A protein surface that mixes hydrocarbon with charge poses a problem for a binder: covering the nonpolar side chains releases water favorably, but covering the charged ones is costly unless they find new partners. This site on ribonuclease Z from Capnocytophaga is such a surface. One helix carries isoleucines, valine and leucine among acidic residues, and the nearby loops offer aromatic rings, amides and exposed backbone.

The target sequence is: MSTKIITIKKSELSDFVNTFKDKEELKSTHIILDLSEIKDLETKDLIPFVEISKYHTKKNKKSLVIVSEEITYGNIPNEINLTPTIQEAKDVIEIEDIQRDLGF

The starting design, a helical minibinder of 75 residues, is: NYRRLLELLDQADDAPEGYRRAVELIKRAVEAKNPEPGFILQMFRKIEGASEKYDDAQEKIAEVIERILSGEDSQ

This is the structural model for those sequences.
Amino acid sequence: MSTKIITIKKSELSDFVNTFKDKEELKSTHIILDLSEIKDLETKDLIPFVEISKYHTKKNKKSLVIVSEEITYGNIPNEINLTPTIQEAKDVIEIEDIQRDLGF
Amino acid sequence: NYRRLLELLDQADDAPEGYRRAVELIKRAVEAKNPEPGFILQMFRKIEGASEKYDDAQEKIAEVIERILSGEDSQ
């Protein structure tokens, strides 16, 4: 099980989403996208991630988790894994692996 | 109330190992220094429906988490 932790700036979010499917090295790994240093992150910034989260989960059978403390959970789409810290992102990945292994 | 949530989570001691491990990870989130109820609900939603045996407990857990999220029960 491999996991990549990727840190990007707010200005790089759109490019990350638009090029995600082209990055062959990401298709076989769980991804923790660490956005914890972006202090003005908003829910609307995460909406474009819905498509690649579904793709990575359904097609690649891997997890995509976003790390941030700036966003409230009330309006987050169900397809988005949002965690406060990197450790909790690893815990979410473990739960999703349990789901994949057992068929929940 | 996080104490009530922990009590409900402990009702799965005879569950399959995968379910029990998932419960342990959720308990870690509940016992964190600054628990985030939205995150706790997110994790819990991933194991809902794993067993009919725990359907009643799972409904109560969801209700407690949602009350904490709404601010009705801040304890």

All structures and binding effects described here are computed estimates that await experimental confirmation.

From helix 2 of the binder, Arg21 forms a salt bridge with target Glu94, and Leu25 rests against target Glu94 and Ile95. Helix 3 contributes the nonpolar Phe39 and Met43 and the polar Gln42 and Lys46. Replacements are always in the binder, and residues of the target are marked as such.

In silico, the first variant, p.Ala32Arg, should leave affinity for the target about the same. Ala32 lies in a loop and has no steady partner, whereas arginine reaches target Pro84 and forms a salt bridge with target Glu88. An exposed ion pair may only just repay the cost of shedding water and immobilizing a long side chain. The starting design remains the best design so far.

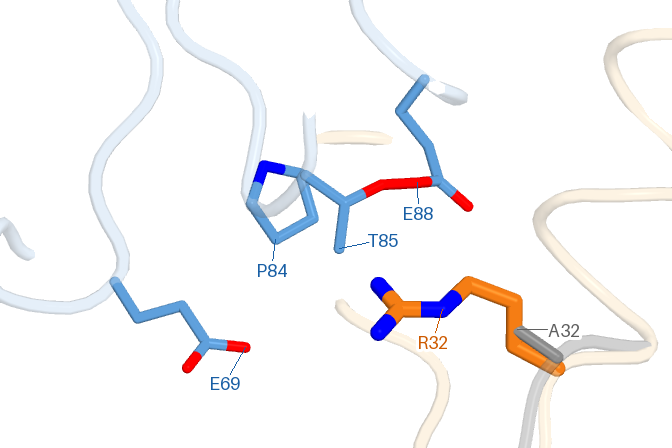
The p.Ala32Arg replacement, with the old side chain in gray, the new one in orange, and target Glu69, Pro84, Thr85 and Glu88 in blue. Each close-up shows one of several predicted models, with close polar atoms joined by dashes; the text goes by what most predictions agree on, which may be fewer bonds.

If you make p.Glu36Gln in this binder, predicted binding stays roughly where it is. The loop glutamate lies against target Tyr73, and its neutral amide counterpart holds no lasting contact. Neither the charge nor that contact seems to contribute much here, and the replacement is not kept.

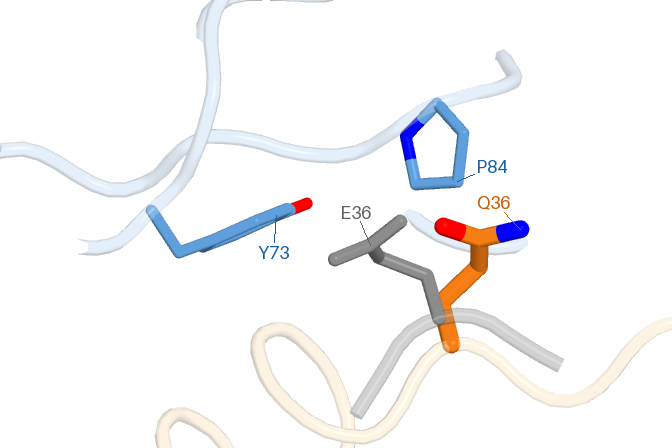
The p.Glu36Gln replacement beside target Tyr73 and Pro84.

The p.Phe39Lys replacement is predicted to compromise affinity. Phenylalanine on helix 3 sits among target Tyr73, Thr83, Pro84, Glu88 and Val92. Lysine gains a salt bridge to target Glu88 but gives up target Pro84 and Val92, and binder Gln42 loses its hydrogen bond to the backbone of target Leu82. The ion pair apparently cannot cover these losses, so Phe39 stays.

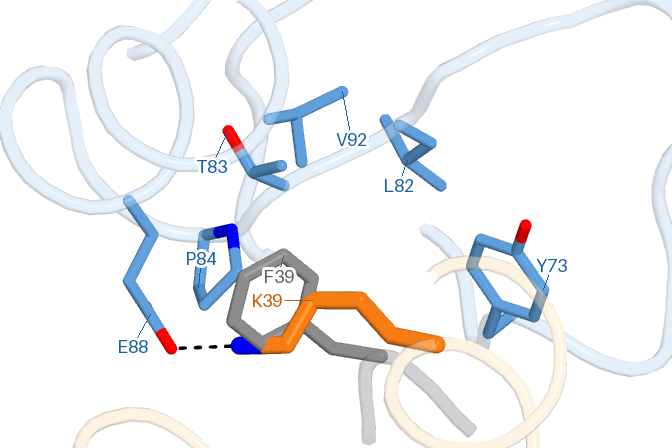
The p.Phe39Lys replacement among target Tyr73, Leu82, Thr83, Pro84, Glu88 and Val92.

In silico, combining p.Arg21Glu, p.Arg28Glu, p.Glu36Gln and p.Gln42Val should lower affinity sharply. No reliable bound structure emerges, so only the old contacts can guide an explanation. Two charge reversals on helix 2 probably repel the acidic target helix, and one removes the partner of target Glu94. Valine also lacks the amide with which Gln42 can bond to the target backbone. The variant is discarded.

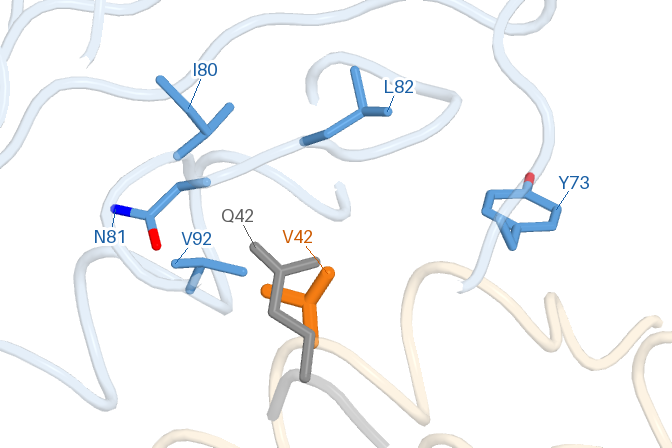
The p.Gln42Val replacement near target Tyr73, Ile80, Asn81, Leu82 and Val92.

If you make p.Gly18Met, p.Gln42Leu and p.Lys46Leu together, computed binding drops steeply, and the binder can no longer be placed with confidence. Lys46 ordinarily hydrogen bonds to target Asn81 and pairs with target Glu96, while Gln42 bonds to target Leu82. Leucine side chains can do none of this, a plausible cause, although the methionine on helix 2 may also contribute. None is retained.

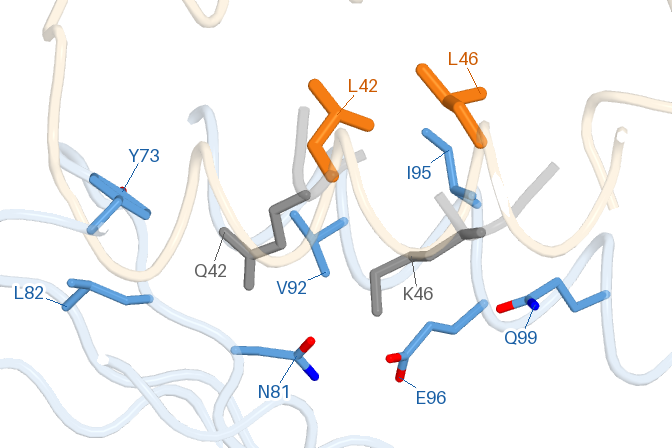
The p.Lys46Leu and p.Gln42Leu replacements, laid onto the earlier design's pose, near target Asn81, Leu82, Ile95, Glu96 and Gln99.

The p.Gly18Pro replacement is predicted to boost affinity. Glycine on helix 2 only grazes target Ile98 and Leu102, but the proline ring settles against both. Farther along the helix, binder Ala22 now meets target Ile98, and binder Ile26 meets target Ile95. Proline supplies nonpolar surface and restricts the backbone, which may help seat the whole helix. This variant becomes the best design so far.

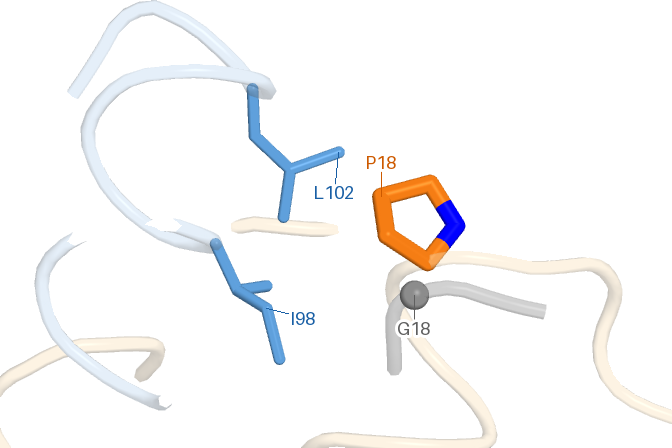
The p.Gly18Pro replacement beside target Ile98 and Leu102.

In silico, adding p.Leu25Phe, p.Glu36Ala and p.Glu48Gln to the Pro18 design should greatly lower affinity. The modelled complex is too uncertain to show new contacts. Leu25 fits against target Glu94 and Ile95, where a rigid aromatic ring might push the helices apart, but the effects of losing the two loop glutamates cannot be separated from this. The set is rejected.

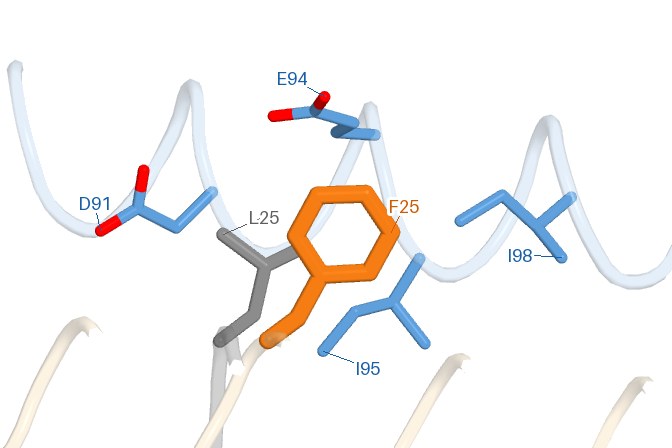
The p.Leu25Phe replacement facing target Asp91, Glu94, Ile95 and Ile98.

If you make p.Ala32Arg with Pro18 in place, predicted binding goes down. Arginine again pairs with target Glu88, but binder Pro18 loses target Ile98 and binder Ile26 loses target Ile95. Forming the salt bridge may shift helix 2 away from its nonpolar partners. A replacement that is neutral in one sequence can thus be costly in a near neighbor, and this variant is set aside.

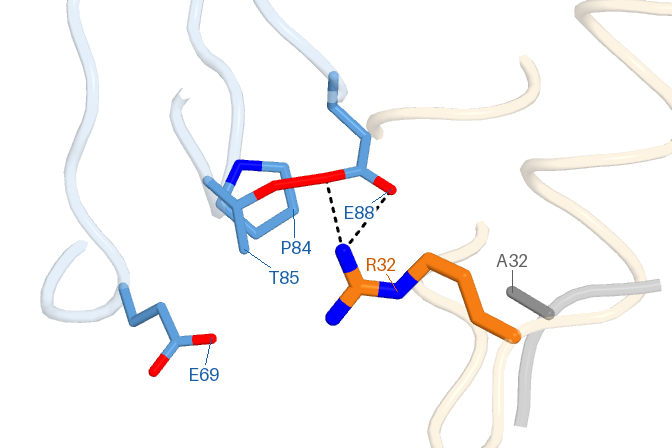
The p.Ala32Arg replacement near target Glu69, Pro84, Thr85 and Glu88.

The combination of p.Arg28His, p.Glu36Gln, p.Glu48Arg and p.Gly49Glu is expected to compromise affinity severely, and it yields no dependable binding geometry. In the best design so far, Arg28 on helix 2 pairs with target Asp91, a role for which the shorter, mostly neutral histidine seems ill suited. The replacements at 48 and 49 may also reshape a loop that skims target Phe104. Nothing is carried forward.

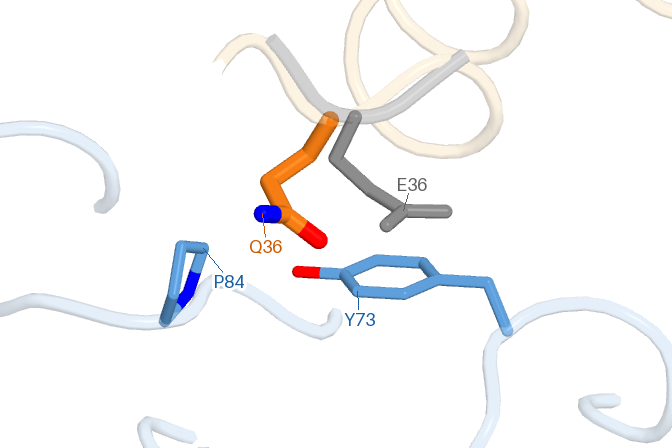
The p.Glu36Gln replacement with target Tyr73 and Pro84.

In silico, p.Ala22Met, p.Glu48Gln and p.Glu52Pro together should lower affinity. Methionine on helix 2 keeps alanine's contacts with target Ile95 and Ile98 and adds target Phe104, but binder Pro18 slips off target Ile98. Loop residues 48 and 52 make little or no contact before or after. Either the altered packing or a loop strained by proline could be responsible, and the variant is dropped.

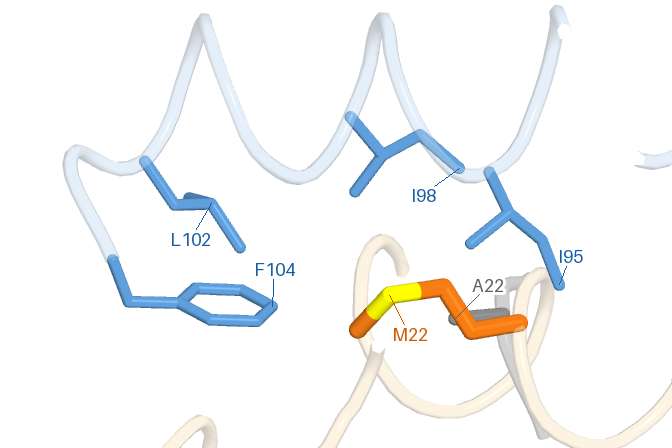
The p.Ala22Met replacement among target Ile95, Ile98, Leu102 and Phe104.

If you make p.Pro18Met, p.Arg45Ile and p.Lys46Arg, computed binding falls a long way, leaving the binder's position unresolved. The variant removes the proline ring from target Ile98 and Leu102 and takes away an arginine that brushes target Asn78. At position 46 the charge survives, but a broad guanidinium group may fit differently between target Asn81 and Glu96. The Pro18 design stands.

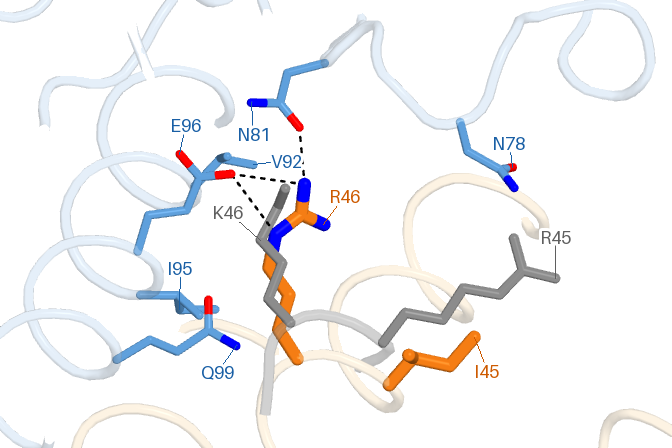
The p.Lys46Arg and p.Arg45Ile replacements near target Asn78, Asn81, Ile95, Glu96 and Gln99.

The combination of p.Ala32Arg, p.Phe39Leu and p.Ala57Leu is predicted to boost affinity. Leu39 keeps target Tyr73, Thr83 and Glu88 as neighbors and exchanges target Val92 for Pro84. Arg32 bridges to target Glu88, Leu57 on helix 4 has no steady target contact, and binder Ile26 loses target Ile95. Since Arg32 alone is unfavorable in this background, one or both leucines presumably change the balance, perhaps by easing the fit or firming the fold. All three enter the best design so far.

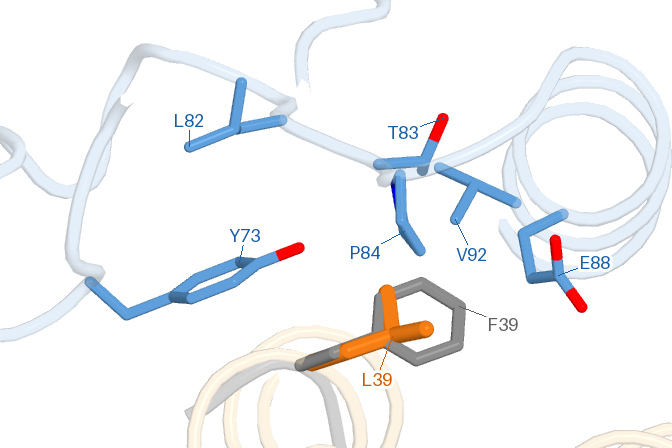
The p.Phe39Leu replacement among target Tyr73, Thr83, Pro84, Glu88 and Val92.

In silico, p.Pro18Ile, p.Glu36Asp and p.Leu39Met together should lower affinity substantially. Ile18 and Met39 keep their predecessors' partners, while the shorter Asp36 scarcely reaches target Tyr73. Elsewhere, binder Gln42 loses both target Asn81 and its bond to target Leu82, and the backbone hydrogen bond from binder Lys46 to target Gln99 disappears. This suggests that helix 3 has shifted at the expense of its polar contacts. The variant is not adopted.

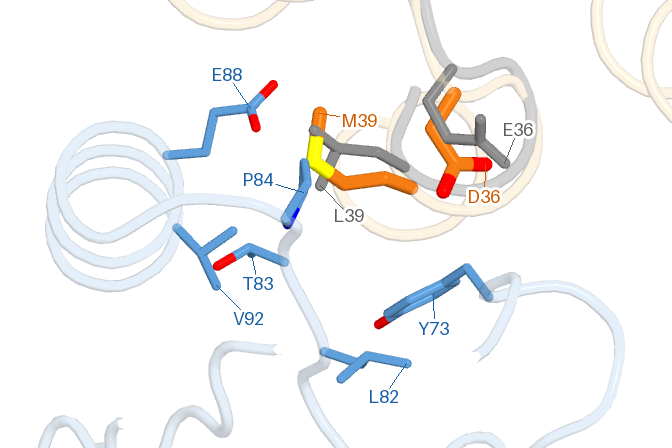
The p.Leu39Met and p.Glu36Asp replacements near target Tyr73, Leu82, Thr83, Pro84 and Glu88.

If you make p.Ser70Ala, predicted binding essentially stays put. Neither serine nor alanine at this helix 4 position engages the target steadily, so the hydroxyl group appears dispensable for binding. The best design so far is unchanged.

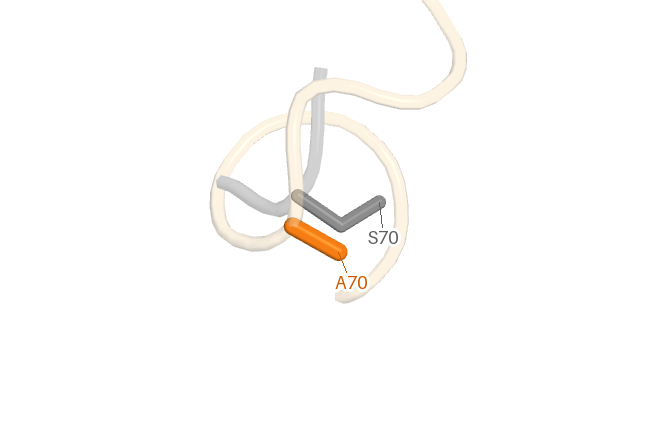
The p.Ser70Ala replacement, with no target residue close enough to be drawn.

The combination of p.Asn1Met, p.Ala22Met, p.Leu41Lys and p.Ser70Ala is expected to boost affinity. Ala22 touches only target Ile98, whereas methionine also reaches the ring of target Phe104. Binder Arg21 leaves target Ile98, but this time Pro18 holds on to it. Positions 1, 41 and 70 have no steady target contacts before or after. The added nonpolar packing is a reasonable explanation, though Met22 is not tested alone. All four pass into the best design so far.

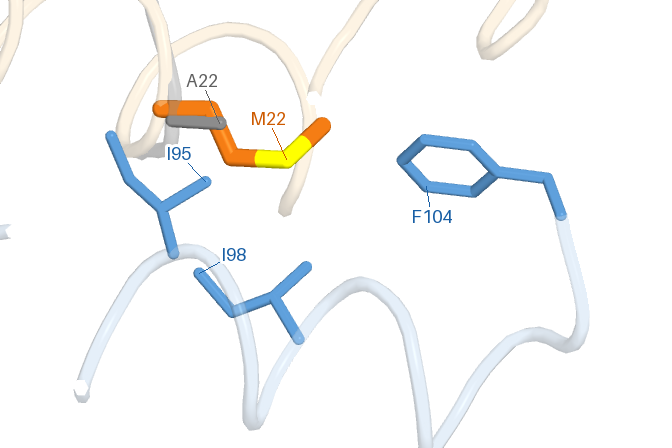
The p.Ala22Met replacement beside target Ile95, Ile98 and Phe104.

In silico, a variant with p.Glu36Asp, p.Met43Leu, p.Lys46Arg and p.Ala62Glu should bind much more weakly. Asp36 still meets target Tyr73, Leu43 touches target Val92 as well as Ile95, and position 62 stays out of contact. Arg46 retains target Asn81 and Glu96 but loses target Val92 and the backbone hydrogen bond to target Gln99. Binder Gln42 abandons target Asn81 and Leu82 for Tyr73, and binder Leu39 leaves target Pro84. Even conservative replacements can apparently combine to unsettle helix 3, and these are not kept.

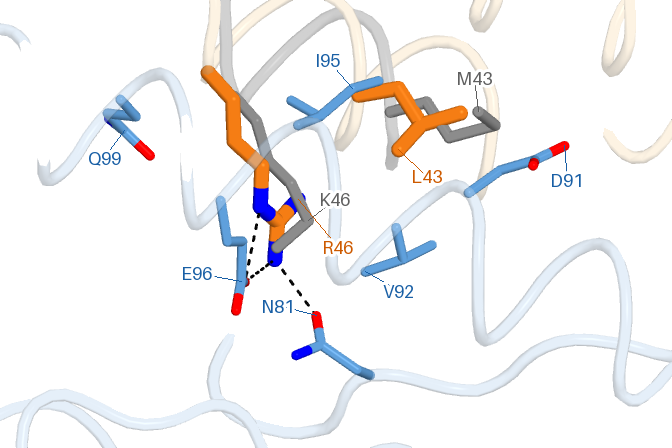
The p.Lys46Arg and p.Met43Leu replacements near target Asn81, Val92, Ile95, Glu96 and Gln99.

If you make p.Arg21Ile, p.Glu36Met, p.Arg45Asn and p.Ala50Glu, predicted binding plunges, and no trustworthy complex is obtained. Arg21 had paired with target Glu94, Arg45 had come to hydrogen bond with target Asn78, and the loop residue Ala50 had rested on target Phe104. Removing two positive charges near an acidic site and placing a carboxylate by a nonpolar ring could each do harm. The variant is discarded.

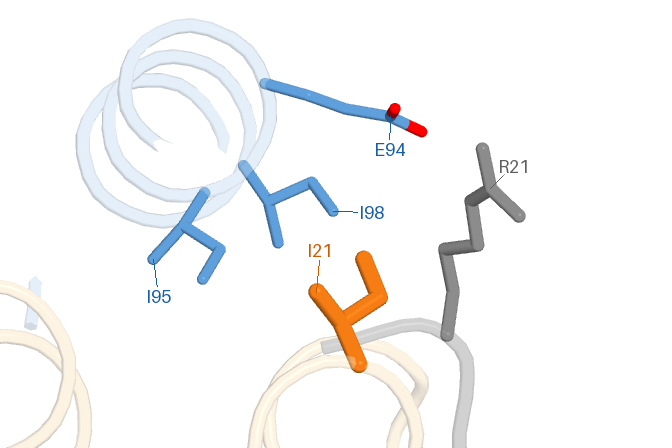
The p.Arg21Ile replacement, laid onto the earlier design's pose, facing target Glu94, Ile95 and Ile98.

The combination of p.Met22Phe, p.Leu25Lys and p.Gly38Leu is predicted to compromise affinity heavily. Lys25 keeps leucine's neighbors and adds salt bridges to target Asp91 and Glu94, but it also brings a charge near target Ile95, where dehydration may be costly. Phe22 gains target Ile95 and loses target Phe104. Leu38 on helix 3 only brushes target Tyr73 and Gly74, and binder Gln42 parts from target Asn81. Despite the extra ion pairs, the set is rejected.

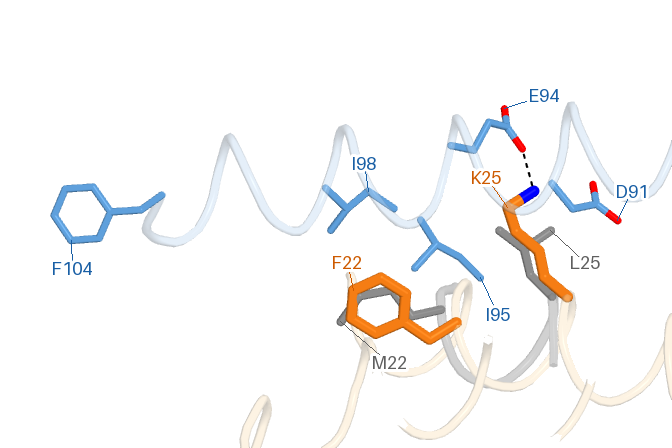
The p.Leu25Lys and p.Met22Phe replacements facing target Asp91, Glu94, Ile95, Ile98 and Phe104.

In silico, p.Pro18Leu, p.Met22Ser, p.Arg32Leu and p.Leu39Arg together should lower affinity drastically, and the bound arrangement is uncertain. Serine is probably too short to reach target Phe104, Leu32 cannot form a salt bridge with target Glu88, and the proline's constraint is gone. Arg39, like lysine before it, puts a charge where a nonpolar group had packed. None of these is retained.

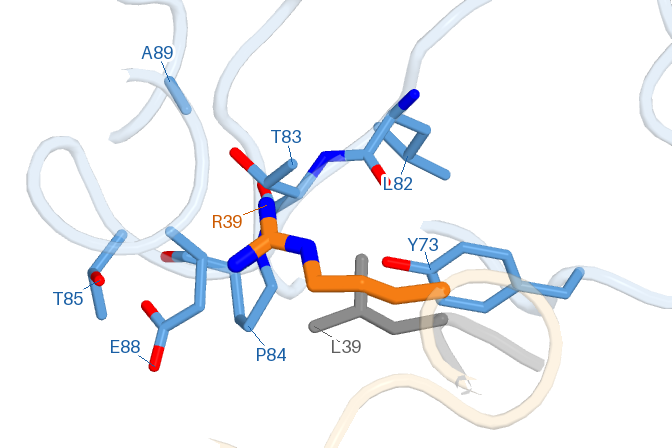
The p.Leu39Arg replacement, laid onto the earlier design's pose, among target Tyr73, Leu82, Thr83, Pro84 and Glu88.

The best design overall carries p.Asn1Met, p.Gly18Pro, p.Ala22Met, p.Ala32Arg, p.Phe39Leu, p.Leu41Lys, p.Ala57Leu and p.Ser70Ala. Its interface is modelled with confidence, and its predicted binding is far better than that of the starting design.

Its sequence is: MYRRLLELLDQADDAPEPYRRMVELIKRAVERKNPEPGLIKQMFRKIEGASEKYDDLQEKIAEVIERILAGEDSQ

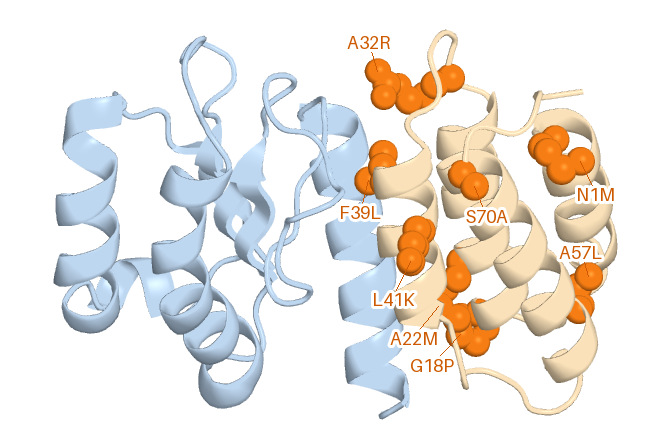
The whole final complex, with the target in pale blue, the binder in pale orange, and side chains that differ from the start as orange spheres.

For this target, the predictions favor a nonpolar ridge laid along target Ile95, Ile98, Leu102 and Phe104, supplied by binder Pro18, Met22, Leu25, Met43 and Ala50. Proline at 18 has the clearest support, being the only replacement that improves predicted binding by itself. Binder position 39, beside target Tyr73 and Pro84, does best with a nonpolar side chain such as leucine or phenylalanine. Positive charges suit the border, where binder Arg21, Arg28 and Arg32 meet target Glu94, Asp91 and Glu88, respectively, although the value of Arg32 depends on the surrounding sequence.

The predictions also favor preserving the polar contacts of helix 3: glutamine at 42 for the backbone of target Leu82, and lysine at 46 for target Asn81 and Glu96. Every variant that replaces either residue, or breaks that backbone bond, fares worse. The features to avoid, inferred mostly from combined replacements, are acidic residues facing the acidic helix, charge or aromatic bulk at binder position 25, charge at 39, and any salt bridge gained at the expense of existing packing and hydrogen bonds.